# Minibinder variants against an archaeal probable cyclic pyranopterin monophosphate synthase

Target, a probable cyclic pyranopterin monophosphate synthase from Archaea: MVDISGKGVSLREAVAEGFIRLRPSTVELIRDGKVEKGDVITVAKTAGILAAKRTPDLLPLCHPIPLEKVDVDVSLETNGIRVTSRVMAHYKTGVEMEALTAASVALLTVWDMVKKYEKNDQGQYPETSIENIRVVSKIKI

Starting minibinder: GGKTISPEELADLIRKKKQPSALDLVLLDMIEKMPPEVVQKAANAYVNGGASDAAYDALTDVLNAMSDEDLETVIKIGAQPDKYRKELQ

Predicted starting complex, target first:
Amino acid sequence: MVDISGKGVSLREAVAEGFIRLRPSTVELIRDGKVEKGDVITVAKTAGILAAKRTPDLLPLCHPIPLEKVDVDVSLETNGIRVTSRVMAHYKTGVEMEALTAASVALLTVWDMVKKYEKNDQGQYPETSIENIRVVSKIKI
Amino acid sequence: GGKTISPEELADLIRKKKQPSALDLVLLDMIEKMPPEVVQKAANAYVNGGASDAAYDALTDVLNAMSDEDLETVIKIGAQPDKYRKELQ
Repeated sequence: MVDISGKGVSLREAVAEGFIRLRPSTVELIRDGKVEKGDVITVAKTAGILAAKRTPDLLPLCHPIPLEKVDVDVSLETNGIRVTSRVMAHYKTGVEMEALTAASVALLTVWDMVKKYEKNDQGQYPETSIENIRVVSKIKI
Repeated sequence: GGKTISPEELADLIRKKKQPSALDLVLLDMIEKMPPEVVQKAANAYVNGGASDAAYDALTDVLNAMSDEDLETVIKIGAQPDKYRKELQ
């Protein structure tokens, strides 16, 4: 573990995003609240928030950071769902891994909830992919 | 100051809707299944956020204040097979 005792605490913010490509009909089921497994937006948002808090359990080289705010935005587009995460904390290191984890788990949660509508007759996912998980911004003040 | 609503009043309002949203149904289950202090905060957030996307944004603050166990309970409430599709028709 790197010694950070000499570093000052600063406000850290990170924004990450990613996209899950879905059939337009699946997106309309989500929009209309007709997904069999439940409310996709609530579950994806909540799972993303929980995942951000549990990042050091998933990524063992990450330090535990007391997070102050985790926002997980779930935006419906014609051919998929865009997730944007924002994480804030006062700490000695950045929070980009927490933002990436939140976005990633929210996207996996969407997949798991809608996979019934995405499978073909052979049980494969010919049209479904998670794409472009990335850090959008990282701020230290 | 800021709007409040008792959980019982919120449940009554939701039950009177002809077409409750998926979030409305999650809130009904939270009222029945979660600790009273969590439920009161969720009800207040809902009434101050209004409908649709604003209600999901208002719920974010409540979720951020929850324990891991309560977050797991919200996930379980929100992920109920067939219940929300049938009730939203």

All structures and outcomes here are computational predictions, with no laboratory measurement behind them.

## V26A

V26A scores as a predicted loss against the starting design. In binder helix 2, V26 grazes target D39 and T42, whereas alanine makes no steady contact. Binder Y56 also loses its packing on T42, so valine may help support this patch.

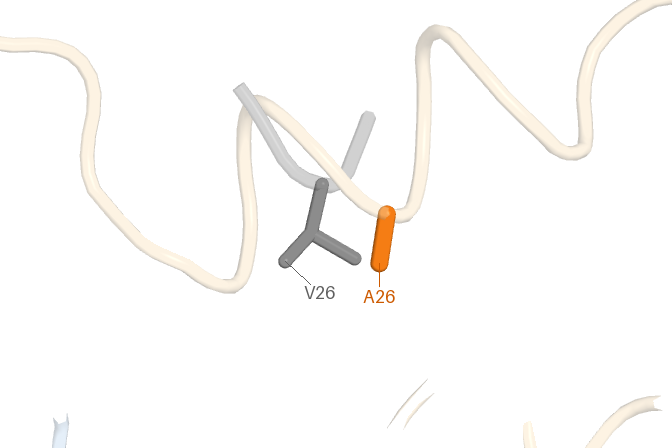
V26A, with the old side chain gray and the new one orange; target residues, blue in close-ups, are too distant to be drawn here. Dashes in these pictures mark polar contacts in a single prediction; the text goes by what most predictions agree on, which may be fewer bonds.

## A22L

A22L brings a large predicted decline in affinity. A22, also in helix 2, rests against target D39. Leucine reaches T42 as well, but binder Y56 loses its hydrogen bond to D39 and its packing on both residues. The larger side chain probably crowds the site.

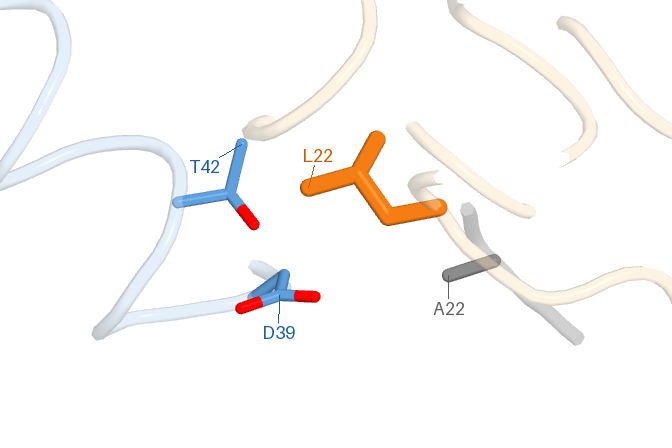
A22L, with target D39 and T42.

## Y56K

Versus the starting design, Y56K is predicted to be the stronger binder, and it becomes the current lead. In helix 4, tyrosine hydrogen-bonds to target D39 and packs on D39, I41 and T42; lysine only brushes target D73. Binder L59 and P81 gain packing, T60 switches its hydrogen bond from target K45 to D71, and D61 loses its salt bridge to target K69. Binder D57 no longer sits close to the like-charged D73, and that relief may contribute.

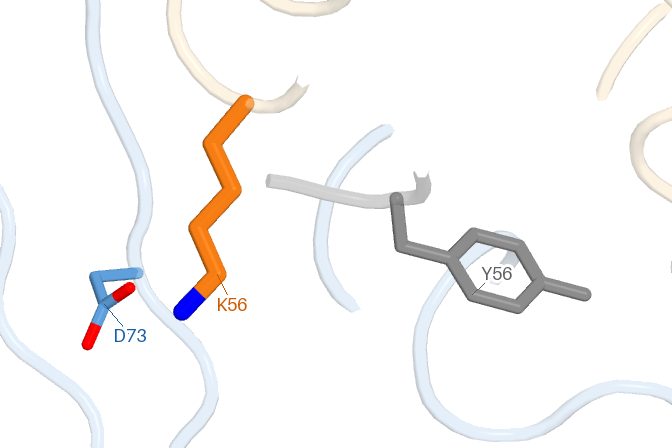
Y56K, with target D73.

## I75S

The verdict on I75S is a large predicted loss. In helix 5, I75 packs on T46 and A47 of a target helix, while serine only skims V43 and T46. A small polar side chain probably leaves this nonpolar surface poorly covered.

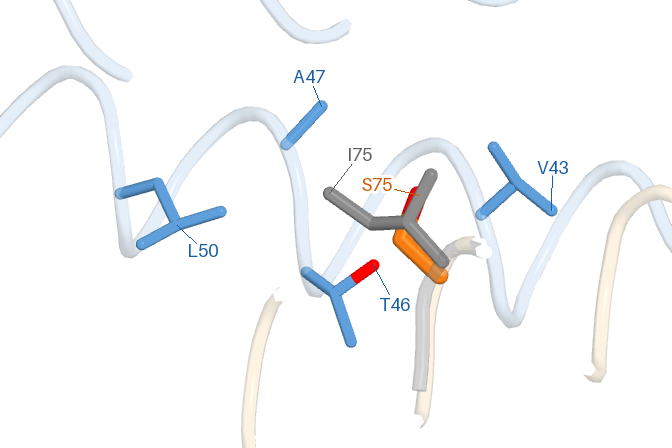
I75S, with target V43, T46, A47 and L50.

## L23H

With L23H, predicted affinity stays level with the current lead, and leucine is kept. L23 in helix 2 only grazes target D39, and histidine has no steady contact. Binder P81 loses its packing on target G38 without evident cost.

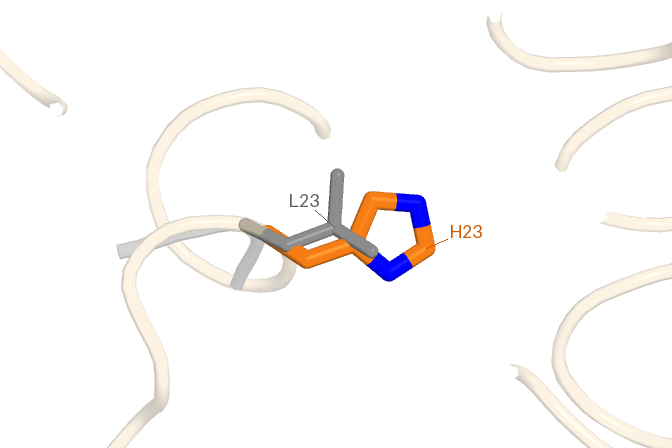
L23H, with no target residue close enough to draw.

## N64Q

N64Q is predicted to bind about as well as the current lead and is not adopted. Both amides hydrogen-bond from helix 4 to the backbone of target V70, and glutamine also packs on that residue. Nearby contacts are both gained and lost. Keeping the hydrogen bond may explain why the extra length is tolerated.

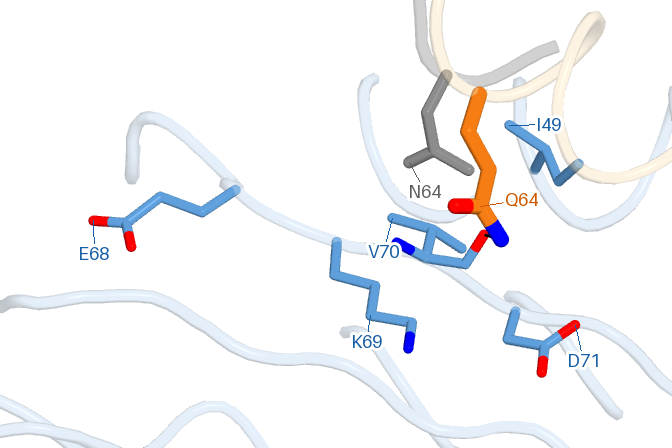
N64Q, with target K69, V70 and D71 among the residues drawn.

## T60W

T60W scores as a predicted loss. In helix 4, T60 hydrogen-bonds to and packs on target D71. Tryptophan gives up both contacts and lies against target K45, on which binder L59 and L63 no longer pack. Binder D57 also comes close to the like-charged D71. A small hydroxyl side chain seems to suit this charged patch better than a bulky ring.

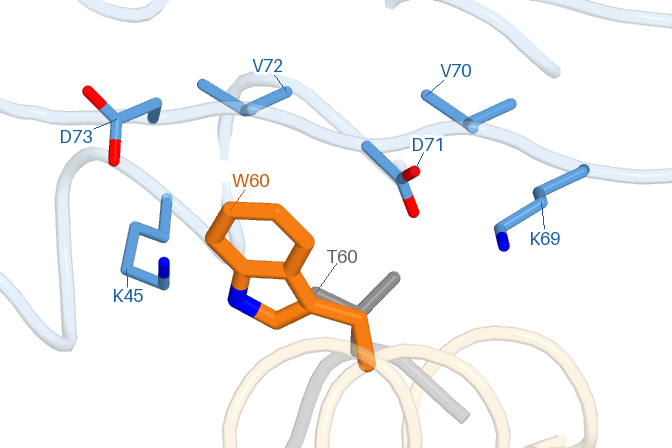
T60W, with target K45 and K69 through D73.

## A65S

For A65S, predicted affinity shows no real departure from the current lead, and alanine stays. Neither side chain makes steady target contact from this helix 4 position, and the other contacts are unchanged.

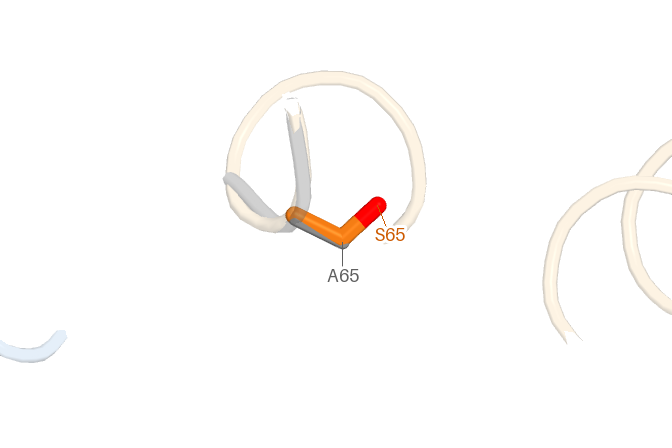
A65S, with no target residue within drawing range.

## A79W

Versus the current lead, A79W is predicted to be the weaker binder. A79 in helix 5 lightly touches target K37, G38 and V43. Tryptophan packs on K37, but binder P81 loses its packing on G38. The ring may be too large to sit comfortably beside this target loop.

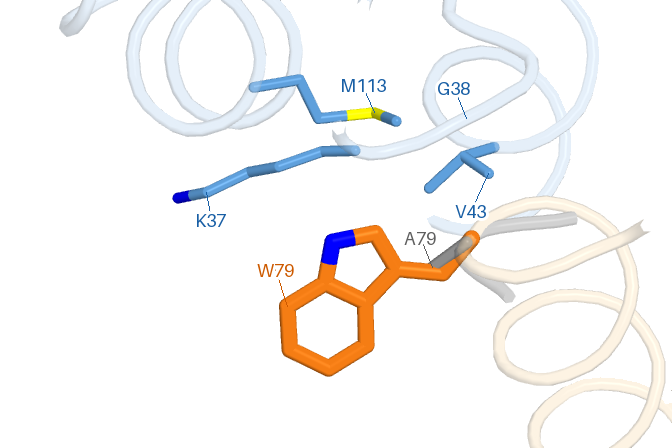
A79W, with target K37, G38, V43 and M113.

## G78Y

The verdict on G78Y is a predicted loss. G78 in helix 5 forms a backbone-to-backbone hydrogen bond with target D39. Tyrosine keeps it and adds packing on D39 and T42, but binder A22 loses contact with D39 and P81 with G38. The new side chain appears to gain its contacts at the expense of others.

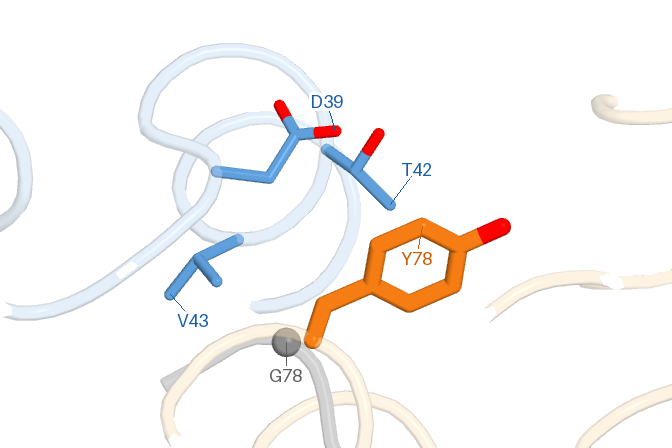
G78Y, with target D39, T42 and V43.

## A65E

A65E improves predicted affinity and joins Y56K in the current lead. Like alanine, glutamate makes no steady target contact. Elsewhere in helix 4, T60 gains a hydrogen bond to target K45 and L63 packs on target T46. Since serine is neutral here, the charge or length of glutamate may matter indirectly, but the contacts do not establish how.

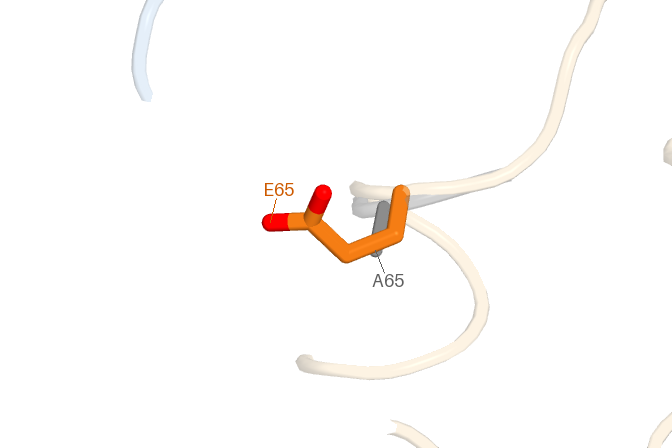
A65E, with no target residue near enough to show.

## K56Y

Versus the current lead, K56Y is predicted to bind more strongly, and it is carried forward with E65. Lysine has no steady target contact, while the restored tyrosine hydrogen-bonds to target D39 and packs on D39 and I41. These contacts may outweigh the return of binder D57 near target D73 and the loss of a backbone hydrogen bond from binder M66 to target K53. Because the opposite change is favored with A65, the preference may depend on context or reflect variability in the predictions.

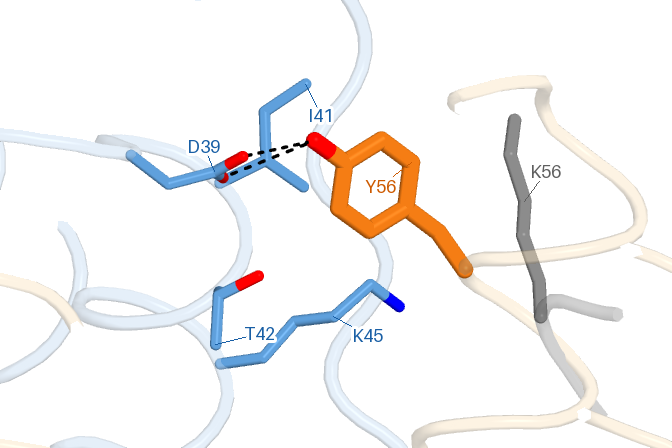
K56Y, with target D39, I41, T42 and K45.

## A79G

A79G scores as neutral in the prediction, so alanine is retained. In the current lead, A79 packs on target V43; glycine makes only glancing contact with K37, V43 and M113. Together with A79W, this suggests that a small residue matters more here than the methyl contact.

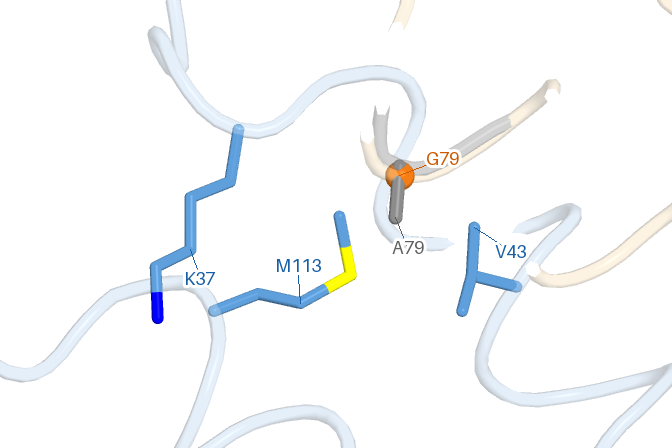
A79G, with target K37, V43 and M113.

## L23V

L23V lowers predicted affinity. Both side chains merely brush target D39 and T42, so direct contacts do not explain the decline. Binder A22, V26 and Y56 each lose some packing on this region, although N64 and M66 gain contacts elsewhere. With histidine tolerated in an earlier lead, the cause may be valine's β-branched shape, which is less favorable in a helix.

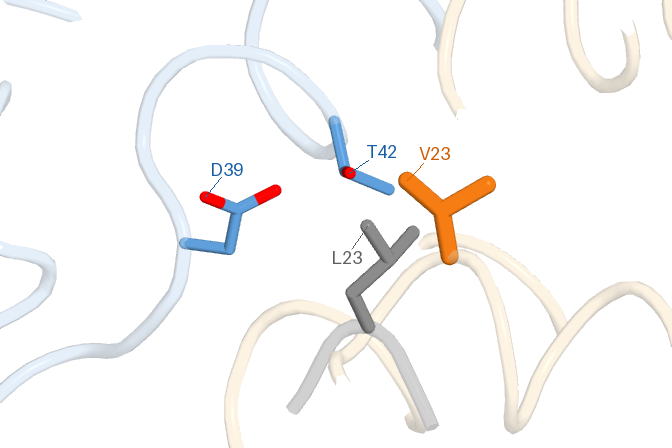
L23V, with target D39 and T42.

## D82E

D82E is predicted to bind about as well as the current lead and is not kept. This helix 6 change preserves the charge, and neither residue steadily contacts the target.

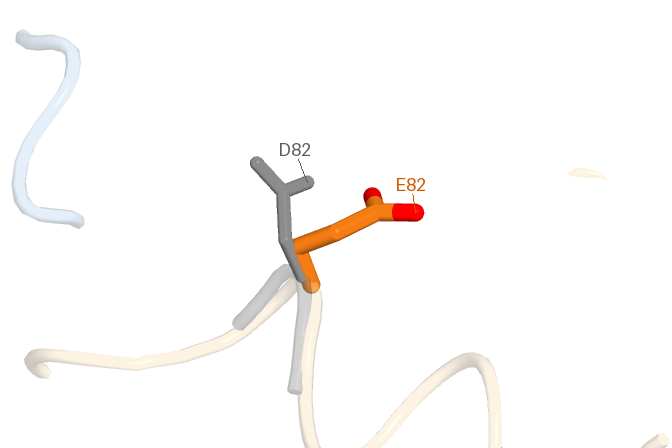
D82E, with no target residue close enough to draw.

## L71Q

The verdict on L71Q is a large predicted loss. L71 in helix 5 packs on target T46 and L50. Glutamine keeps the T46 contact and hydrogen-bonds to target K53, but no longer packs on L50. Even with a new salt bridge from binder R85 to target E36, polar contacts apparently cannot replace this hydrophobic one.

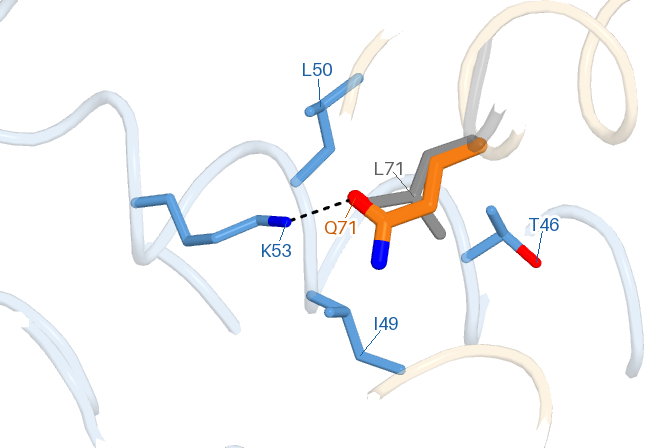
L71Q, with target T46, I49, L50 and K53.

## A55S

A55S leaves predicted affinity essentially unchanged and is not adopted. Neither alanine nor serine makes steady target contact from this position in helix 4.

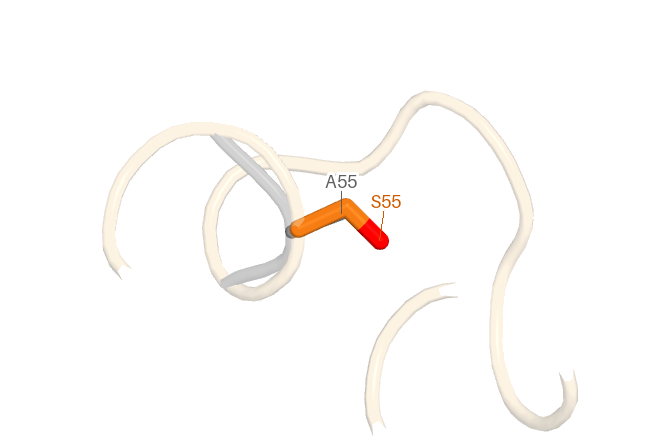
A55S, with no target residue within drawing range.

## Final design

The best design overall is the lead after K56Y: GGKTISPEELADLIRKKKQPSALDLVLLDMIEKMPPEVVQKAANAYVNGGASDAAYDALTDVLNEMSDEDLETVIKIGAQPDKYRKELQ

Because position 56 returns to tyrosine, A65E is its only difference from the start. It is predicted to bind far better than the starting design, with a confidently modelled interface, although E65 itself makes no steady target contact.

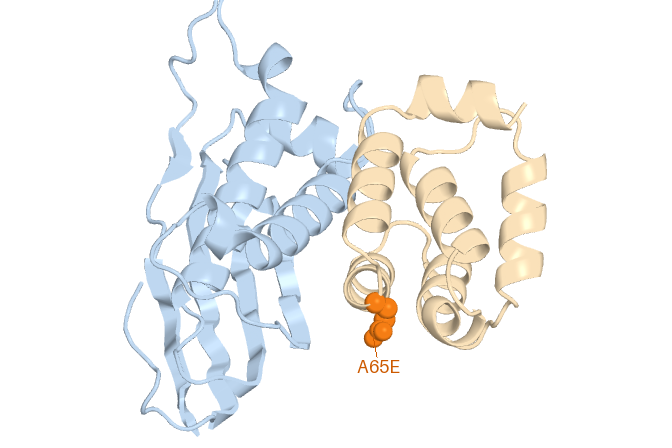
The final complex, with the target pale blue, the binder pale orange and the side chain that differs from the start as orange spheres.

## What the predictions favor for this target

The predictions favor nonpolar side chains against the target helix bearing T46, A47, I49 and L50. Binder L63, L71, V74 and I75 cover this surface, and polar replacements at 71 and 75 each bring a large predicted loss.

Near target G38, D39 and V43, small residues are favored: alanine at binder position 22, glycine at 78, and alanine or glycine at 79. Bulky replacements fare worse at all three, even when they add contacts. Binder V26 is preferred to alanine and L23 to valine, while Y56 is preferred to lysine when E65 is present.

Polar contacts border the nonpolar patch. Binder T60, which hydrogen-bonds to target K45 in the final model, is favored over tryptophan, and either asparagine or glutamine at 64 reaches the backbone of target V70. Binder D68 and E72 form salt bridges with target K53 and R54, respectively, though no variant tests them. Outside the direct contacts, glutamate is favored at 65, and conservative changes at 55 and 82 make little difference.

Overall, the predictions favor avoiding bulk beside the target's D39 loop and at binder position 60, and keeping polar side chains out of binder positions 71 and 75.